# Reading a Strand-and-Helix Interface on an SDR Oxidoreductase

The surface to be covered has two parts: an exposed strand rich in nonpolar residues, and beside it a helix that mixes greasy and acidic side chains. The target is an SDR family oxidoreductase from Streptomyces, and the binder is a minibinder of 77 residues.

Target sequence: GRGVRFNTVAPGPVYTRPEARDLFDALAETTAIKRAAEPEEIAEVVAFLVSPKAGYITGATVAVDGGRTAI

Starting binder: QLLAAAGFLIISIYNSPGGTEIKIQFTAEQAALAIAIVKKAKEESGEDDEEVEEIIEEIKKAAKKKKISSVYFRIKQ

In silico complex, binder last:
Amino acid sequence: GRGVRFNTVAPGPVYTRPEARDLFDALAETTAIKRAAEPEEIAEVVAFLVSPKAGYITGATVAVDGGRTAI
Amino acid sequence: QLLAAAGFLIISIYNSPGGTEIKIQFTAEQAALAIAIVKKAKEESGEDDEEVEEIIEEIKKAAKKKKISSVYFRIKQ
């Protein structure tokens, strides 16, 4: 619309607890990349979508999931 | 429910001329992710560290009380 954008980010597996990395590694086998993301990797996409550099992106759901939904 | 690993975490971003509103719906296991998002989004805006810390404490407090929580904050562009 008139300078208005709305987007959603849908993360895949993320290493949110350092003590549980073995669990997240097992979940990561469902991804194409074969690893979970660090939280910062998701945060970078969010910051990009907030920024004016993403001005042509609106109405999108952006999967940040290591290719999990592509397989 | 696979809230920590699956798509139950929802980050909604609403940009407008008056600023950007961000809503993060997260589980207690995803508090670290919610915190990372707040830090990075606020860092890019150059906003006051004190406001960032208040939002982070809100996330930590909500994570102790509820299985699923939301945090809402605004940044200027």

On the target, the strand spans Gly3 to Pro11 and the helix contacts run from Pro39 to Val50. In the starting design, binder residues Ile11, Ile13 and Asn15 pair through their backbones with target Val9, Asn7 and Arg5. Binder helix residues Leu33, Ala36, Ile37 and Lys40 lie against the target helix. Structures and binding outcomes here are all calculated; none comes from an experiment. Each design below is compared with the incumbent, the best design so far, which at first is the starting binder.

## 1. Ile13 to Gln, Glu29 to Ser, Ile37 to Leu

In the incumbent, Ile13 pairs with target Asn7 and packs against Val46, Leu49 and Val50. The backbone of Glu29 hydrogen-bonds to Thr16, and Ile37 sits on Ala43 and Val46. Is this triple variant worth pursuing for binding?

Prediction: Not for binding; it is expected to be about unchanged, and the incumbent stays. The modelled pose shifts. Gln13 now pairs with target Arg5 and hydrogen-bonds to it and to the backbone of Val50, while Leu37 keeps its old contacts and adds Ile42. The new polar contacts may offset the lost nonpolar packing at 13.

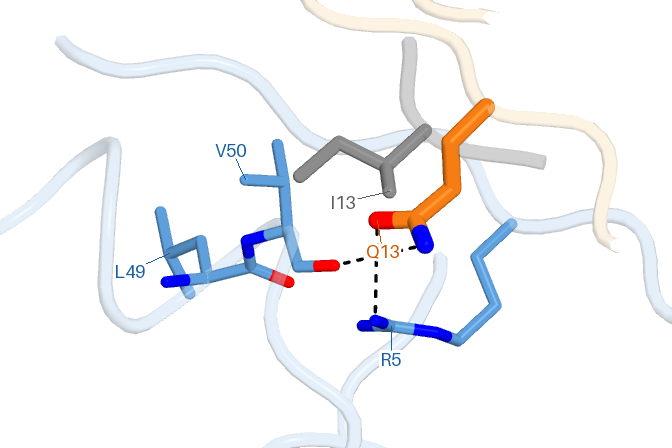
Ile13 to Gln, with the old side chain gray, the new one orange and target residues Arg5, Leu49 and Val50 blue; the old binder is laid onto the new pose. Throughout, dashed lines are the polar contacts of just the one model drawn; the text goes by what most predictions agree on, which may be fewer bonds.

## 2. Tyr14 to Val, Glu29 to Gln, Ile37 to Lys

Tyr14 packs on target Val4 and Phe6, Glu29 makes its backbone hydrogen bond to Thr16, and Ile37 covers Ala43 and Val46. What verdict would you give these three mutations for binding the target?

Prediction: Strongly unfavourable; computed binding falls far below the incumbent, which stays. The model cannot place this binder reliably, so there are no new contacts to interpret. Lys37 puts a charge where a nonpolar side chain met nonpolar residues, a plausible but unisolated cause.

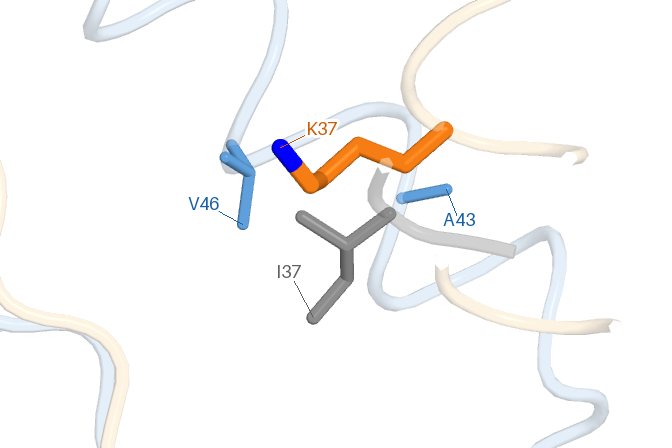
Ile37 to Lys, shown with target residues Ala43 and Val46.

## 3. Tyr14 to Leu, Asn15 to Val

Tyr14 again starts on Val4 and Phe6. Asn15 pairs with target Arg5, packs on it, and uses its side chain to hydrogen-bond to the backbone of Val50. Is this double variant something I'd regret ordering, binding-wise?

Prediction: Not really; binding is modelled as about the same, and the incumbent stays. Leu14 keeps Phe6 but not Val4. Val15 keeps its pairing with Arg5 and packs on both Arg5 and Val50, while neighbouring Ile13 loses Val50. Nonpolar packing by Val15 may make up for the side-chain hydrogen bond.

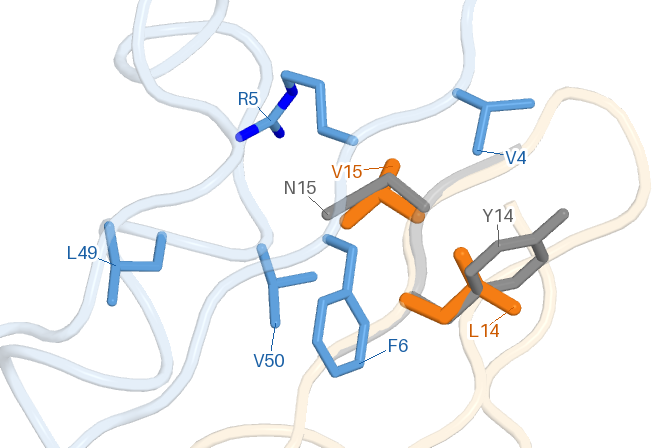
Tyr14 to Leu and Asn15 to Val, near target residues Val4, Arg5, Phe6, Leu49 and Val50.

## 4. Ile11 to Asp, Ser12 to Met

Ile11 pairs with target Val9 and packs on Val9, Pro11 and Val46. Ser12 rests on Phe6. Predict the direction in which this pair shifts affinity for the target.

Prediction: Neither direction; affinity is likely about unchanged, and the incumbent stays. Asp11 makes only slight contact with Asn7 and Thr8, but Met12 pairs with Asn7 and packs on Asn7, Leu49 and Val50. The larger nonpolar side chain at 12 may compensate for what position 11 gives up.

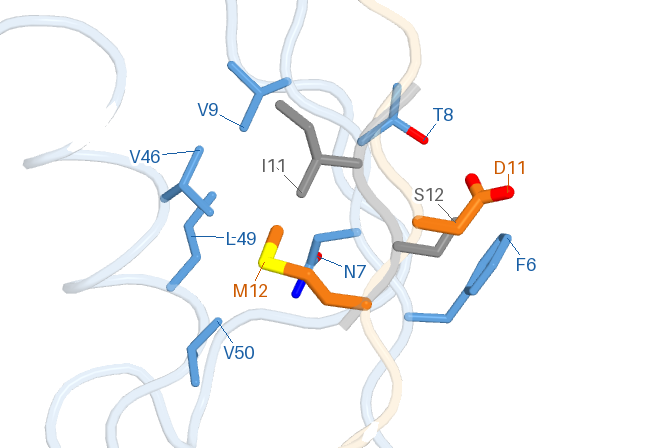
Ile11 to Asp and Ser12 to Met, the old binder laid onto the new pose, with target residues Phe6, Asn7, Thr8, Val9, Val46, Leu49 and Val50.

## 5. Ala5 to Phe, Gln77 to Asn

Ala5 has no lasting contact with the target. The side chain of Gln77 hydrogen-bonds to the backbone of Val50. Is it true, as my colleague thinks, that this variant binds the target more poorly than the incumbent?

Prediction: No, binding is expected to be comparable, and the incumbent stays. Phe5 reaches a new nonpolar patch at target Leu23, Phe24 and Leu27, while Asn77 loses its hold on Val50. Gain and loss may cancel, since Asn is shorter than Gln.

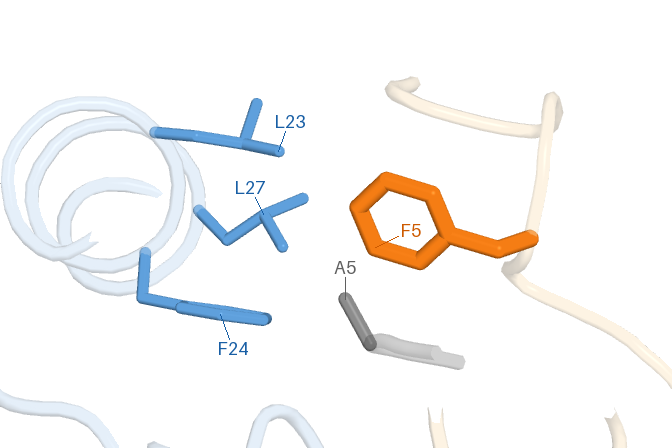
Ala5 to Phe, the old binder laid onto the new pose, with target residues Leu23, Phe24 and Leu27.

## 6. Tyr14 to Trp, Ala36 to Gly, Lys40 to Glu

Tyr14 packs on Val4 and Phe6, and Ala36 on Pro39. Lys40 packs on Ala43, Glu44 and Ala47 and forms a salt bridge with target Glu44. Is this triple variant worth pursuing for binding?

Prediction: No, it is predicted to bind worse, and the incumbent stays. Trp14 retains both contacts, but Gly36 loses Pro39. Glu40 still packs on Ala43 yet now sits near target Glu44 with the same charge. That repulsion is a likely contributor, though the mutations came together.

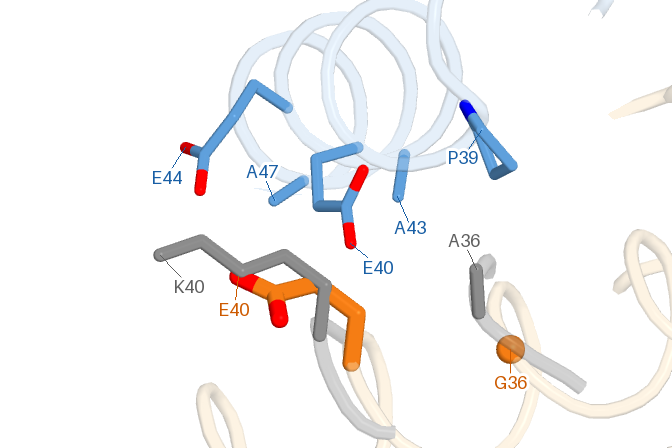
Ala36 to Gly and Lys40 to Glu, beside target residues Pro39, Glu40, Ala43, Glu44 and Ala47.

## 7. Gly7 to Ser, Leu9 to Arg, Asn15 to His

Gly7 has no steady target contact, and Leu9 packs on Pro11. Asn15 pairs with and packs on Arg5, and its side chain reaches the backbone of Val50. What verdict would you give this trio for binding the target?

Prediction: Neutral; computed binding is about flat, and the incumbent stays. Ser7 still touches nothing steadily, and Arg9 only grazes Val9. His15 keeps the Arg5 pairing, packs on Arg5 and Val50, and hydrogen-bonds to Arg5 and to the backbones of Leu49 and Val50. Those polar contacts may balance the packing lost at 9.

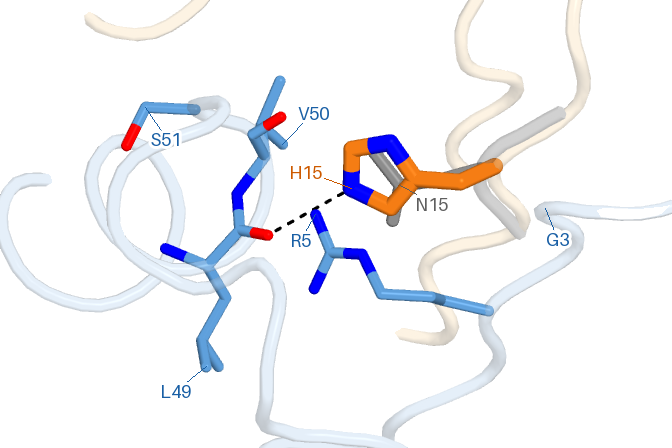
Asn15 to His, with target residues Gly3, Arg5, Leu49, Val50 and Ser51.

## 8. Ile11 to Tyr, Asn15 to Glu, Leu33 to Trp

Ile11 pairs with Val9 and packs on Val9, Pro11 and Val46. Asn15 holds Arg5 and Val50. Leu33 packs on Val14, Pro39 and Ile42. Is this variant something I'd regret ordering, binding-wise?

Prediction: Very probably; binding is modelled as far worse, and the incumbent stays. The pose shifts. Glu15 gains a salt bridge with Arg5 and Trp33 adds Pro11, but Tyr11 loses its backbone pairing, as does Ile13. The two bulky aromatics may be hard to fit here, though no single mutation can be blamed.

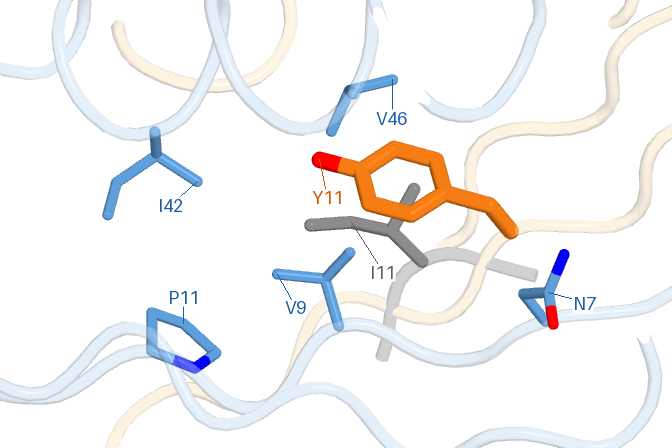
Ile11 to Tyr, with target residues Asn7, Val9, Pro11, Ile42 and Val46.

## 9. Ala4 to Leu, Ala6 to Met

Neither alanine has a steady contact with the target. Predict the direction in which this pair shifts affinity.

Prediction: Neither direction; affinity is likely about unchanged, and the incumbent stays. Leu4 and Met6 still find no steady partner, although binder Glu29 now packs on target Arg17. Added nonpolar bulk probably helps little when it does not meet the target.

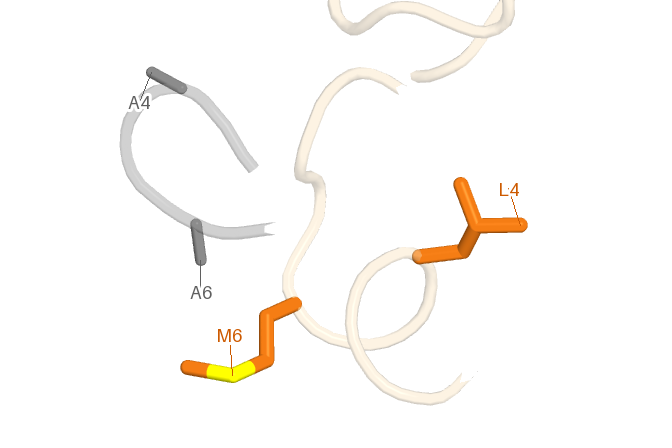
Ala4 to Leu and Ala6 to Met, the old binder laid onto the new pose, with no target residue close enough to be drawn.

## 10. Ile13 to Pro, Pro17 to Ile

Ile13 pairs with Asn7 and packs on Val46, Leu49 and Val50. Pro17 only grazes Arg2, Gly3 and Val4. Is it true, as my colleague thinks, that this variant binds more poorly than the incumbent?

Prediction: Yes, your colleague is probably right; computed binding is worse, and the incumbent stays. Pro13 has only marginal contact with Gly3 and Val4, and Ile17 has none that lasts. The pose shifts, with Phe8 and Ile10 taking over pairing to Val9 and Asn7. Proline suits a paired strand poorly, which may explain the drop.

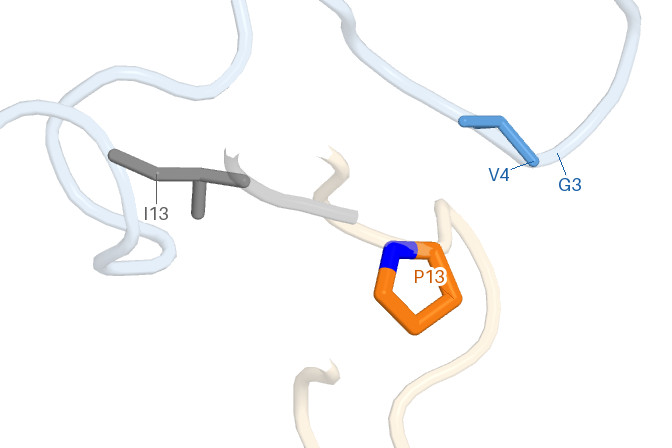
Ile13 to Pro, the old binder laid onto the new pose, with target residues Gly3 and Val4.

## 11. Ala4 to Ser, Asn15 to Val, Leu33 to Val

Ala4 touches nothing steadily. Asn15 pairs with Arg5 and reaches the backbone of Val50, and Leu33 packs on Val14, Pro39 and Ile42. Is this triple variant worth pursuing for binding?

Prediction: Yes, it is predicted to bind better, and it becomes the new incumbent. Val15 keeps its Arg5 pairing and packing but drops the Val50 hydrogen bond. Val33 keeps all three contacts, and Ser4 adds none. The contacts do not explain the gain.

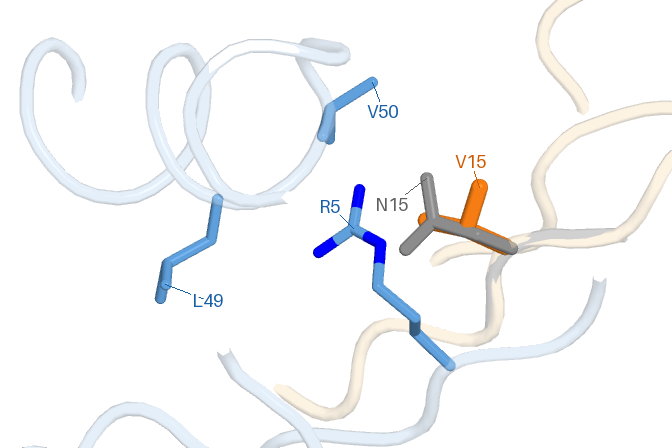
Asn15 to Val, with target residues Arg5, Leu49 and Val50.

## 12. Ile10 to Val, Glu29 to Asp, Ile75 to Leu

Ile10 grazes Thr8 and Val9, Ile75 grazes Val50, and the backbone of Glu29 hydrogen-bonds to Thr16. What verdict would you give these mutations for binding the target?

Prediction: Neutral; binding is computed as about flat, and the incumbent stays. Val10 and Leu75 match the light contacts of their predecessors. Asp29 keeps the backbone bond and adds a salt bridge with target Arg17. Opposite charges account for that contact, but not for why it brings no predicted gain.

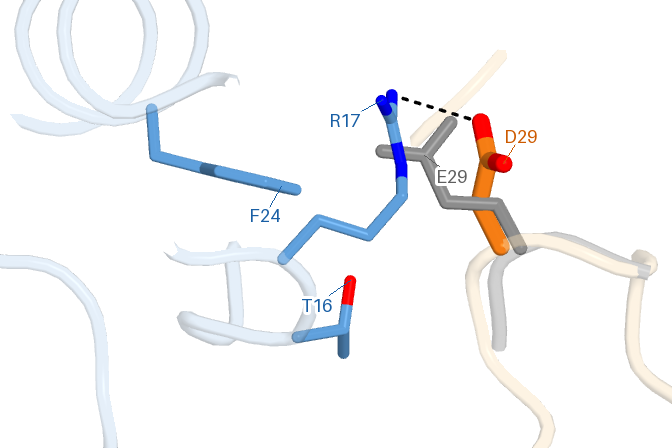
Glu29 to Asp, with target residues Thr16, Arg17 and Phe24.

## 13. Ile37 to Leu, Glu44 to Lys, Ile75 to Arg

Ile37 packs on Ala43 and Val46. Binder Glu44 grazes Ala47, and Ile75 grazes Val50. Is this variant something I'd regret ordering, binding-wise?

Prediction: Very probably; binding is expected to be far worse, and the incumbent stays. Lys44 gains a salt bridge with target Glu44, but Leu37 now packs only on Ile42, and Arg75 touches nothing steadily. Ile11, Val15 and Val33 each lose a packing contact too. Lost packing may outweigh the new charge pair; which mutation causes it is unclear.

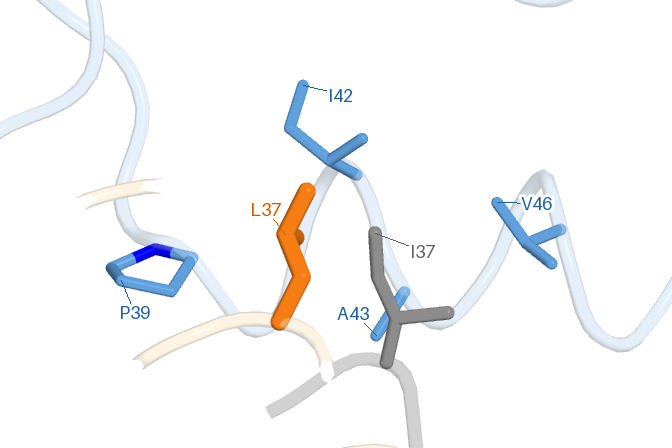
Ile37 to Leu, with target residues Pro39, Ile42, Ala43 and Val46.

## 14. Leu9 to Ile, Ser12 to Leu

Leu9 packs on Pro11, and Ser12 on Phe6. Predict the direction in which this pair shifts affinity for the target.

Prediction: Upward; affinity likely rises, and this design becomes the new incumbent. Ile9 keeps Pro11 and gains backbone pairing with Val9. Leu12 stays on Phe6, and Ala32 now packs on Thr16. A nonpolar side chain probably suits Phe6 better than Ser does, though the two mutations are not separated.

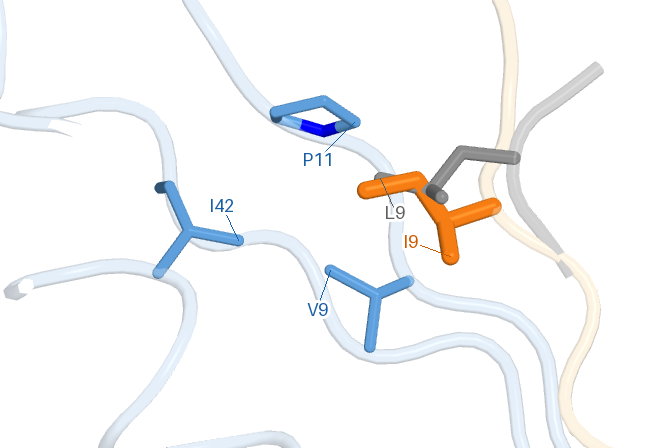
Leu9 to Ile, the old binder laid onto the new pose, with target residues Val9, Pro11 and Ile42.

## 15. Ile11 to Met, Val33 to Ile

In this incumbent, Ile11 pairs with Asn7 and packs on Val9 and Val46. Val33 packs on Val14, Pro39 and Ile42. Is it true, as my colleague thinks, that this variant binds more poorly than the incumbent?

Prediction: No, binding is modelled as comparable, and the incumbent stays. Met11 keeps the pairing and spreads over Thr8, Leu49 and Val50 as well, while Ile33 adds Thr16. The extra contacts bring no predicted benefit, perhaps because flexible Met pays a cost to settle.

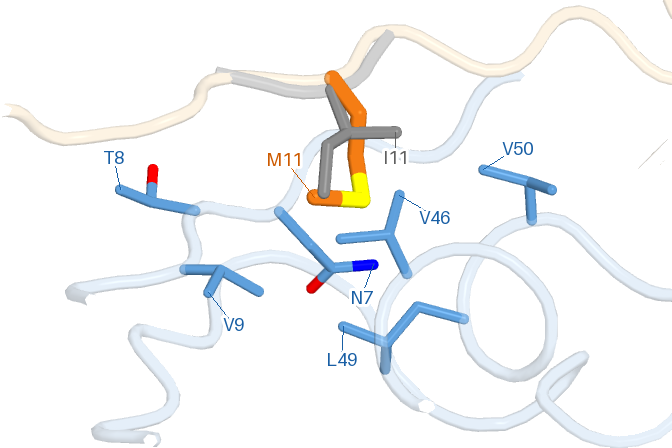
Ile11 to Met, with target residues Asn7, Thr8, Val9, Val46, Leu49 and Val50.

## 16. Ile37 to Met, Lys40 to Ala

Ile37 packs on Ala43 and Val46. Lys40 packs on Glu44 and Ala47 and forms a salt bridge with target Glu44. Is this double variant worth pursuing for binding?

Prediction: No, it is predicted to bind far worse, and the incumbent stays. Met37 keeps both contacts, while Ala40 packs only on Ala43 and cannot form the salt bridge. Losing that charge pair is the likelier reason, though Met37 is not cleared.

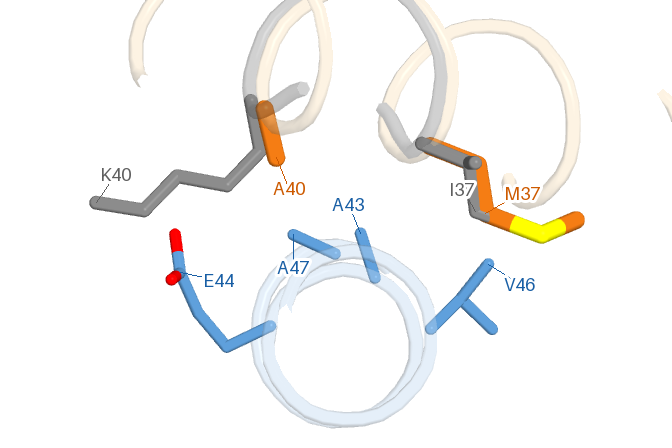
Ile37 to Met and Lys40 to Ala, with target residues Ala43, Glu44, Val46 and Ala47.

## The overall best design

The design from problem 14 finishes as the best, with computed binding far better than the starting binder's. It carries Ala4 to Ser, Leu9 to Ile, Ser12 to Leu, Asn15 to Val and Leu33 to Val. In its model, Ile9, Ile11, Ile13 and Val15 pair with target Val9, Asn7, Arg5 and Gly3.

Final binder: QLLSAAGFIIILIYVSPGGTEIKIQFTAEQAAVAIAIVKKAKEESGEDDEEVEEIIEEIKKAAKKKKISSVYFRIKQ

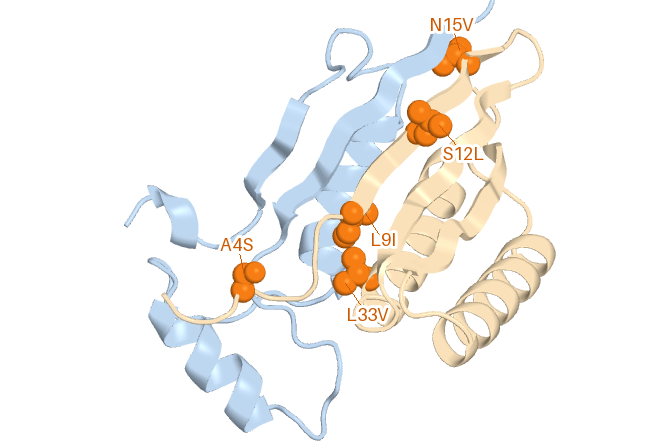
The whole final complex, target pale blue and binder pale orange, with side chains that differ from the start as orange spheres.

## What this target wants from a binder

The predictions favor a nonpolar strand laid along target residues Gly3 to Pro11. Ile at 9, Leu at 12 and Val at 15 all arrive in improved designs, though never alone. Position 13 tolerates Gln but fares badly in the design with Pro, so strand pairing looks worth protecting. Position 11 accepts Met, and even Asp alongside Met12; Tyr appears only in a much weaker design.

On the helix, the predictions favor a modest nonpolar side chain at 33, where Val and Ile both serve and Trp appears only in a failing combination. Ile is the safest choice at 37, facing Ala43 and Val46: Lys, Met and Leu all occur in far weaker designs, although Leu is also harmless once. Lys at 40 should stay to meet target Glu44, since both designs that replace it lose predicted binding.

What to avoid, then, is acid near Glu44, proline in the paired strand, and several bulky aromatics introduced together. Extra contacts or a new salt bridge at the edge are no guarantee of a predicted gain.